A lysine on one helix of the target, an HTH hxlR-type domain-containing protein from Actinomycetes, is touched by both chains of the starting antibody Fv, with an arginine close by on either side in the sequence. Nothing here has been made or tested; structures and binding effects are all predictions.

Target: MTEAVSTAVDEDDCHRILRAIAIIGIRWTGPILLAGARGARRFKEYRALVPGISDPQLTLRLKQLQERGLIARTVVPSTPVRITYALTPDGEELIAALQPLADWSGRNLRHRNA

Starting Fv: VH: QVQLQQSGAELVKPGASVKLSCKASGYTITDYLMYWVKQRPGQGLEWIGEIFPSVGPTNFNEKFKSKATLTVDKSSSTAYMQLSSLTSEDSAVYYCTRGDDDDYWGQGTLVTVSA VL: DIQMTQSPASLSVSVGETVTITCRASENIYDELAWYQQKQGKSPQLLVYAASNLADGVPSRFSGSGSGTQYSLKINSLQSEDFGSYYCQHDHTTPYTFGGGTKLEIK

This is the structural model for those sequences.
Amino acid sequence: MTEAVSTAVDEDDCHRILRAIAIIGIRWTGPILLAGARGARRFKEYRALVPGISDPQLTLRLKQLQERGLIARTVVPSTPVRITYALTPDGEELIAALQPLADWSGRNLRHRNA
Amino acid sequence: QVQLQQSGAELVKPGASVKLSCKASGYTITDYLMYWVKQRPGQGLEWIGEIFPSVGPTNFNEKFKSKATLTVDKSSSTAYMQLSSLTSEDSAVYYCTRGDDDDYWGQGTLVTVSA
Amino acid sequence: DIQMTQSPASLSVSVGETVTITCRASENIYDELAWYQQKQGKSPQLLVYAASNLADGVPSRFSGSGSGTQYSLKINSLQSEDFGSYYCQHDHTTPYTFGGGTKLEIK
């Protein structure tokens, strides 16, 4: 590792990393954020893209993600009234930050299935 | 002025496949779920399945899971349903509809399966 | 799968009468129910969404009600344009099944 020293995790980085892992590790949170990144906006769209989630669970998780600033709930004044849940810029940035992890998983976990 | 324009009637033989189209205009097709619905003559309505165009098909009625294949061509704003291994039970009008509280349905496509 | 039992299957009624059509779901659908009208040879048209909300352009003589597993569509003072078929549909969990339909005919 030619850059191992510059990528070494200090204690403050460890706390920040663990905090991020705790957020994305909450059940359904990862799949819901991913659904938003794939274009889900309406409740039924999230339900369609997150198989197995119940309506009460989806409601709770969307509320929690809204409180964390990762999803914004918007009431669109139309007939019928339309409610949307979209990733905030922070939510989009979080999903984008997971791309290196997805790349690592693709390289490293295939060998275990062989 | 959202519109869903479906392809014309199909007369096909048993065992063949048919591909039905549903062209969306007046909105961005990737922003909404799309459902497909079957209605045999004189019968009620059956929900077939759904597709979210940015991802692909999501859920199906189990009855149709091996019968129907849902796709979307984003560049032409057109959704497709392919029905395979046709039998007389597949003779019906097929609708596309936007999966939303809005009331947007295609005009329907009649498929007739006849020897 | 959630089964929708719609009744009656048909009604023969006169203009000016009041009609009630019912749907029973096999489990709680939490007001996630729509009513559609279908005229002969046409696609369905939405009347009611979320059990009780009238869609745009639907006359106030239509109303939806119910909760839990029991839902109703009421048509006050029937007009000649109201004859046709009516369907309920839940959108709680997939598959989003329809009721068997109610054919409303002129007596």
């Amino acid at each position: 590792m030619t850059e191992a020293v510059s990528t070494a995790v200090d204690e403050d980085d460890c706390h920040r990393i663990l905090r991020a892992i705790a957020i994305i590790g909450i059940r359904w949170t990862g799949p819901i954020l991913l659904a938003g990144a794939r274009g889900a906006r309406r409740f039924k769209e999230y339900r369609a893209l997150v198989p197995g989630i119940s309506d009460p669970q989806l409601t709770l998780r969307l509320k929690q993600l809204q409180e964390r600033g990762l999803i914004a709930r918007t009431v669109v004044p139309s007939t019928p009234v339309r409610i949307t849940y979209a990733l905030t810029p922070d939510g989009e940035e979080l999903i984008a930050a997971l791309q290196p992890l997805a790349d690592w998983s693709g390289r490293n976990l295939r060998h275990r299935n062989a | 002025q959202v519109q869903l324009q479906q392809s014309g009637a199909e007369l096909v033989k048993p065992g063949a496949s048919v591909k039905l189209s549903c062209k969306a205009s007046g909105y961005t097709i990737t922003d909404y779920l799309m459902y497909w619905v079957k209605q045999r003559p004189g019968q009620g309505l059956e929900w077939i399945g759904e597709i979210f165009p940015s991802v692909g098909p999501t859920n199906f009625n189990e009855k149709f899971k091996s019968k129907a294949t849902l796709t979307v061509d984003k560049s032409s704003s057109t959704a497709y349903m392919q029905l395979s291994s046709l039998t007389s039970e597949d003779s019906a009008v097929y609708y596309c509809t936007r999966g939303d509280d809005d009331d947007y349905w295609g005009q329907g496509t009649l498929v007739t399966v006849s020897a | 799968d959630i089964q929708m039992t719609q009744s009656p299957a048909s009604l023969s009624v006169s203009v000016g009468e009041t009609v009630t059509i019912t749907c029973r779901a096999s489990e709680n659908i939490y007001d996630e129910l729509a009513w559609y009208q279908q005229k002969q040879g046409k696609s369905p048209q939405l009347l009611v969404y979320a059990a009780s909300n009238l869609a745009d352009g639907v006359p106030s003589r239509f109303s939806g009600s119910g909760s839990g597993t029991q839902y109703s569509l009421k048509i006050n003072s029937l007009q000649s344009e109201d004859f046709g078929s009516y369907y309920c549909q839940h959108d709680h969990t997939t598959p989003y099944t329809f009721g068997g339909g109610t054919k409303l005919e002129i007596k």

Antibody residues carry HC (heavy chain) or LC (light chain) and are numbered sequentially along each chain. Unprefixed residues, such as that lysine, K44, are the target's. Each design is compared with the template, the best sequence up to that point.

The first design is HC L33Q + HC E50N + HC T58S + LC Y49I. Originally, HC L33 rests against K44, E45 and A48, HC T58 meets A48, HC E50 grazes it, and LC Y49 lies on P80. The result is a predicted loss. No reliable pose emerges, so lost nonpolar contact is only a possible cause.

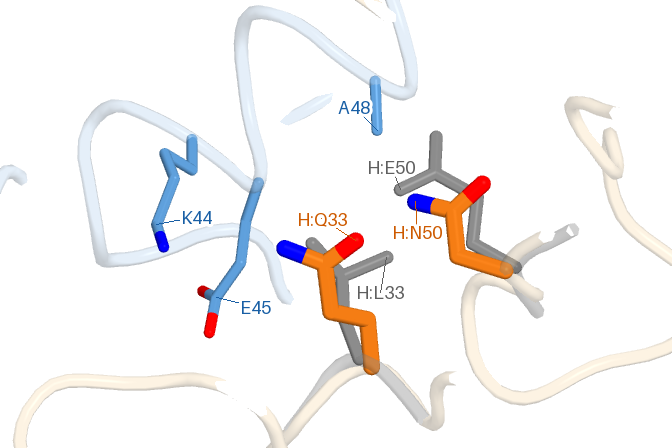
HC L33Q + HC E50N beside K44, E45 and A48, with old side chains gray, new ones orange and target residues blue. Only one of the repeated predictions is pictured each time, with dashes for its possible hydrogen bonds; the text counts only contacts that most of the models share.

Next comes HC F52N + HC T58V + HC D102V + LC E32Q. HC F52 covers G39, A40, E45 and L49, and HC T58 touches A48, while HC D102 and LC E32 form salt bridges to R82 and R47, respectively. This design is predicted to bind worse. Its placement is uncertain, though removing a broad aromatic contact could be costly.

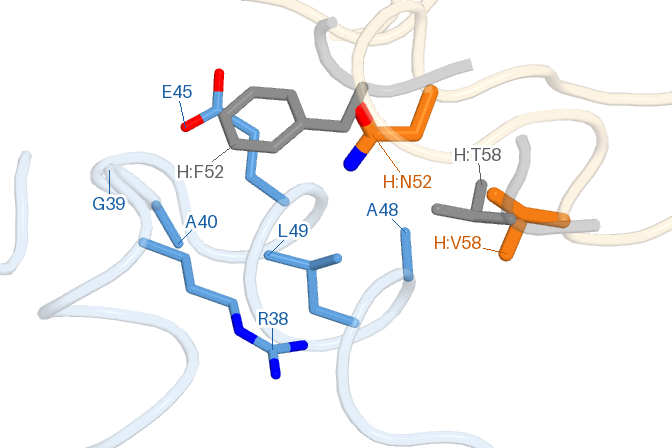
HC F52N + HC T58V with target R38, G39, A40, E45, A48 and L49.

In HC P57V + LC E32K + LC T93G + LC Y96E, the outgoing LC E32 pairs with R47 but also sits near the like-charged D55. LC Y96 brushes R47, and the other two lack stable contacts. The combination is predicted to strengthen binding and becomes the template.

LC K32 now bridges to D55, and LC E96 in CDR-L3 to both K44 and R47. The LC G93 backbone hydrogen-bonds to D55, and HC V57 leans on L49. Nearby, LC H92 trades its bond to R47 for packing on D55 and P56, while A48 loses packing from HC L33 and HC T58 but gains a backbone hydrogen bond with HC N59. Better charge matching is a likely explanation, although no single replacement can be credited.

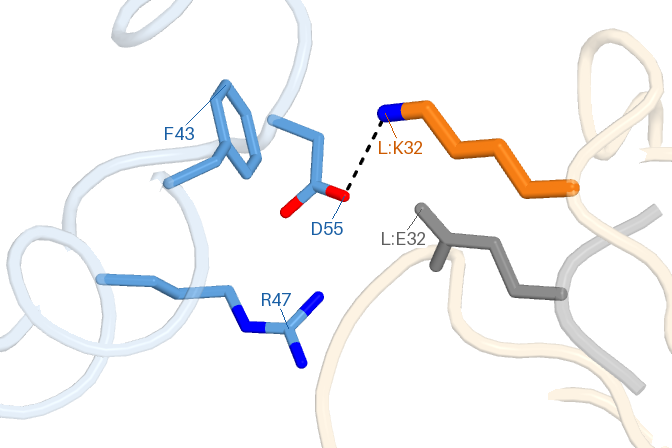
LC E32K with target F43, R47 and D55.

HC D103E lengthens a CDR-H3 acid that has no lasting contact with the target. A large predicted loss follows, and the Fv cannot be placed reliably. Contacts do not explain this; perhaps the shorter side chain supports the loop's shape.

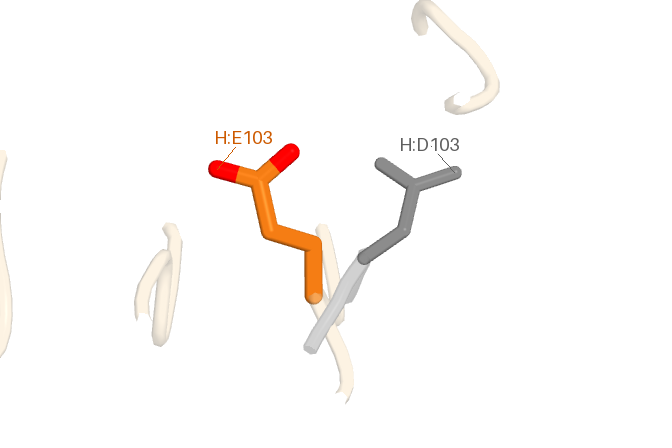
HC D103E, with no target residue near enough to show.

HC L33W + HC D101I replaces the leucine lying against K44 and E45 and an aspartate that skims P80 and R82. Binding is predicted to weaken sharply. There is no trustworthy pose to inspect, but tryptophan may be too bulky against this helix.

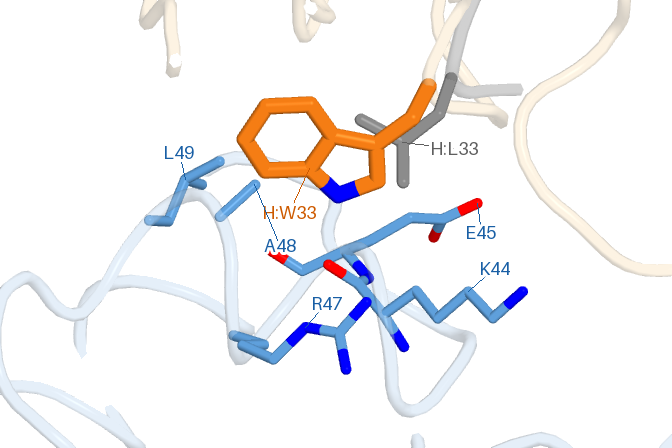
HC L33W among target K44, E45, R47, A48 and L49.

HC S54L removes a CDR-H2 hydroxyl that hydrogen-bonds to the R38 backbone. It gives a predicted gain and is carried forward. The leucine settles against G39. Glycine leaves its backbone accessible, so covering it may be worth more than a hydrogen bond that water can also supply.

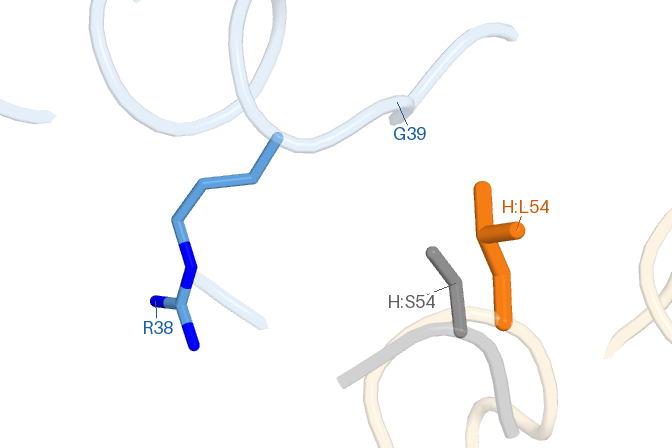
HC S54L next to target R38 and G39.

HC L54K + HC D100T + LC D91I + LC T94I alters that G39 contact, a faint one between LC T94 and R47, and the salt bridges from HC D100 to R42 and LC D91 to K44. The design is predicted to bind far worse. HC K54 still meets G39, LC I91 keeps a backbone bond to R47, LC I94 packs against R47, and HC Y35 gains a hydrogen bond to K44. However, HC T100 only grazes K44, and both salt bridges are gone. Neutral contacts probably cannot make up for them on such a basic patch.

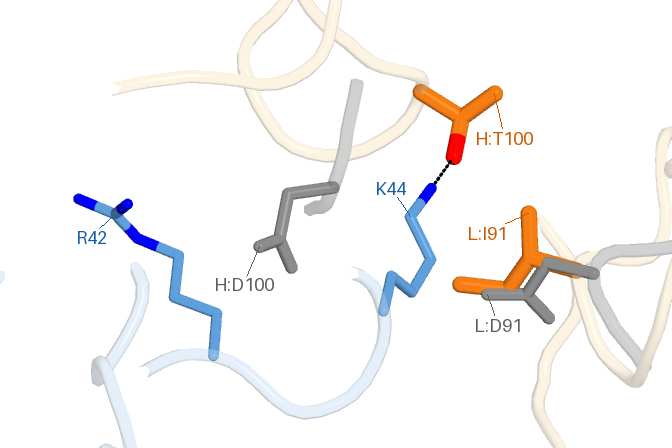
LC D91I + HC D100T with target R42 and K44.

With HC Y32G + HC D101Y, the departing tyrosine lies on R42 and the aspartate lightly touches P80 and V81. The pair is predicted to bind better and joins the template. The new residues make only faint contact, HC G32 with E45 and HC Y101 with P80. HC D31 gains a salt bridge to R42, possibly helped by the vacated space. That may outweigh the new like-charge approaches of HC D31 to E45 and HC R98 to R42.

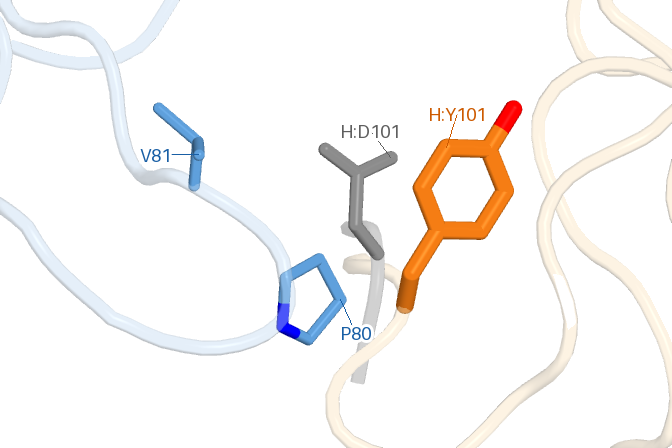
HC D101Y beside target P80 and V81.

HC G99L + LC D91N changes two partners of K44: the glycine bonds to it through the backbone, and the aspartate supplies packing and a salt bridge. The predicted loss is large, with no dependable pose. Neutralizing the acid or crowding CDR-H3 could each be responsible.

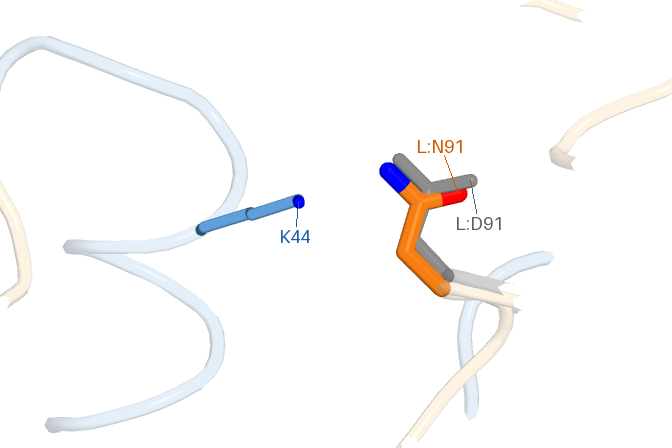
LC D91N and target K44.

In HC L54H + HC V57Y + HC D100E + LC G93V, the old residues contact G39, L49, R42 and D55, in that order. These replacements are predicted to weaken binding greatly. The complex is too uncertain to read, though valine may resist a backbone shape that glycine allows.

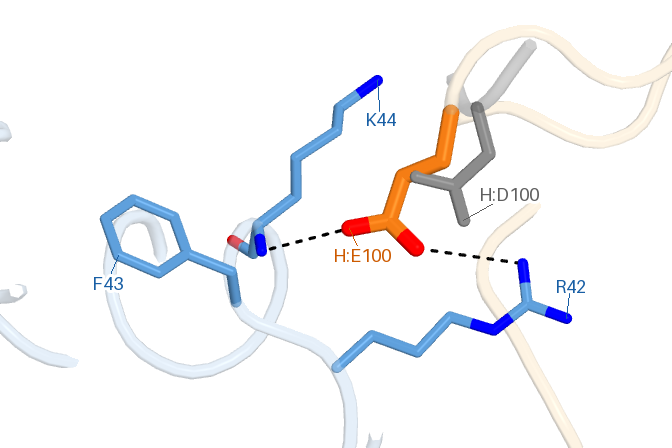
HC D100E near target R42, F43 and K44.

Then comes HC Y35P + HC D100S + LC D56E + LC G93T. In the template, HC Y35 brushes K44 and R47, HC D100 pairs with R42, LC D56 rests on T79, and LC G93 bonds to D55. Predicted binding is much worse. HC S100 hydrogen-bonds to K44 and LC H92 regains its bond to R47, but the links from HC D100 to R42 and LC G93 to D55 vanish. HC P35 has no stable contact, LC E56 hardly reaches T79, and K44 loses its HC G99 bond and LC D91 packing. The spread of changes suggests that both CDR3 loops are disturbed.

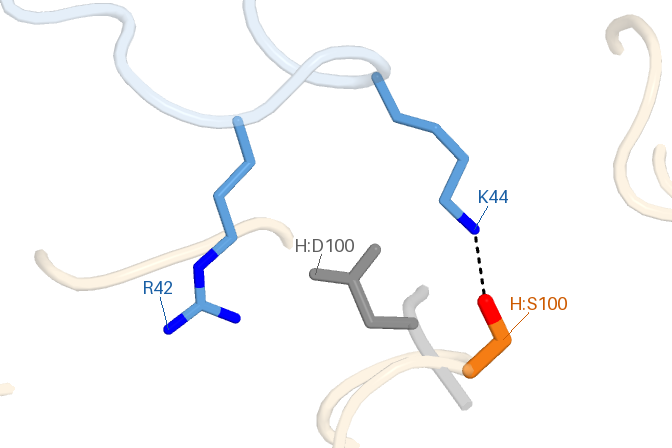
HC D100S with target R42 and K44.

HC L33Y, on its own, puts a ring where leucine meets K44 and E45. It brings a large predicted loss. No convincing pose remains, and as with the tryptophan design, limited room is a reasonable inference.

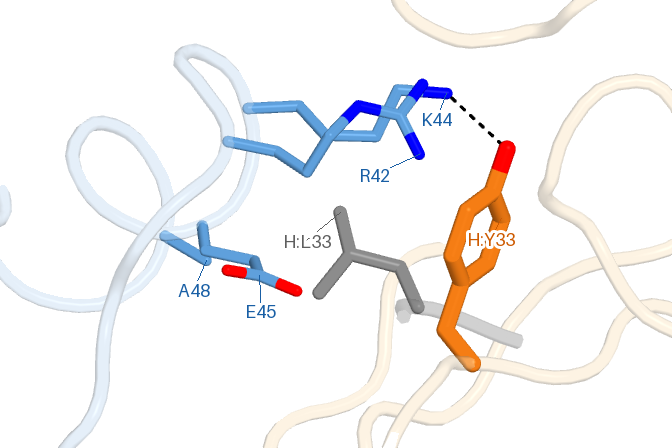
HC L33Y among target R42, K44, E45 and A48.

HC T28D + HC G56D + HC T58A + HC D102F involves residues whose only contact is a glancing one between HC D102 and R42. The design is predicted to bind better and becomes the template. None of the new residues steadily touches the target. HC L33 regains A48, and the backbone bond to K44 passes from HC G99 to HC D100. The contacts offer no clear cause; loop shape or overall charge may contribute.

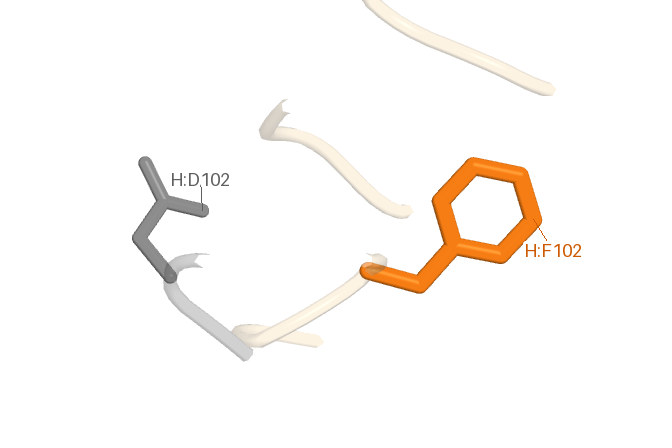
HC D102F, with no target residue in drawing range.

LC L54I swaps a CDR-L2 leucine that just reaches T79 for its isomer. Predicted binding is about the same, and the template stays. Isoleucine loses the contact, which presumably matters little.

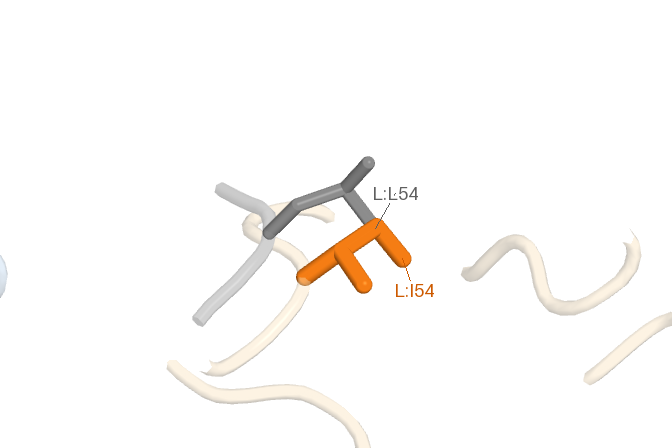
LC L54I, with no target residue close enough to appear.

HC L33A + HC L54F + HC Y101F + LC Y49R replaces the leucine on K44, E45 and A48, the leucine on G39, and both tyrosines now lying against P80. Binding is predicted to weaken severely, leaving the pose unresolved. Alanine may leave a gap, and arginine may suit proline poorly, but these effects cannot be separated.

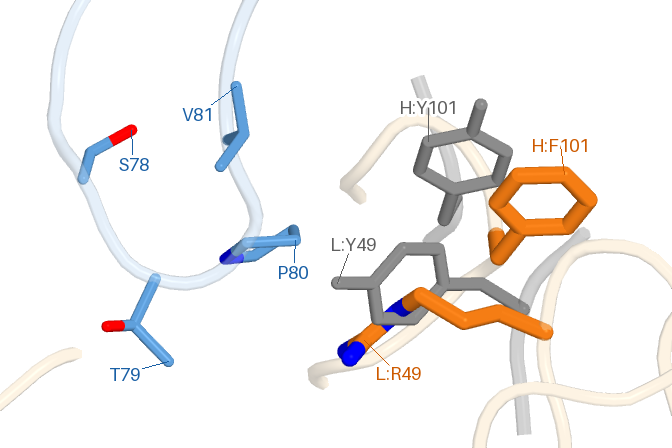
LC Y49R + HC Y101F beside target S78, T79, P80 and V81.

The best design overall is the template that HC T28D + HC G56D + HC T58A + HC D102F completes. It is predicted to bind far better than the starting Fv, with a confidently modelled interface.

Final Fv: VH: QVQLQQSGAELVKPGASVKLSCKASGYDITDGLMYWVKQRPGQGLEWIGEIFPLVDVANFNEKFKSKATLTVDKSSSTAYMQLSSLTSEDSAVYYCTRGDYFDYWGQGTLVTVSA VL: DIQMTQSPASLSVSVGETVTITCRASENIYDKLAWYQQKQGKSPQLLVYAASNLADGVPSRFSGSGSGTQYSLKINSLQSEDFGSYYCQHDHGTPETFGGGTKLEIK

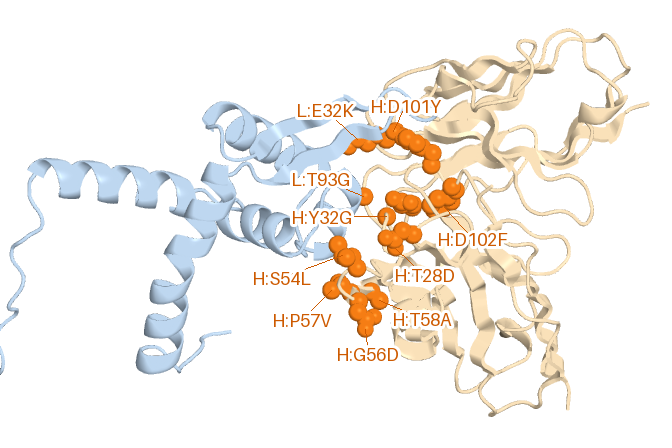
The whole final complex, with the target pale blue, the Fv pale orange and side chains that differ from the start as orange spheres.

For this target, the predictions favor matched charges: acids at LC 91 and LC 96 around K44 and R47, an acid at HC 31 for R42 and R82, and lysine at LC 32 with glycine at LC 93 for D55. They also favor nonpolar cover, with leucine at HC 33 against the K44 helix, HC F52, HC L54, HC V55 and HC V57 over R38 to A40 and L49, and tyrosines at HC 101 and LC 49 on P80.

The clearest things to avoid are tyrosine at HC 33 and glutamate at HC 103, each a large predicted loss alone. Other changes at HC 33, neutralizing LC D91, replacing HC D100 and enlarging LC G93 also look unfavorable, though that evidence comes only from combined replacements.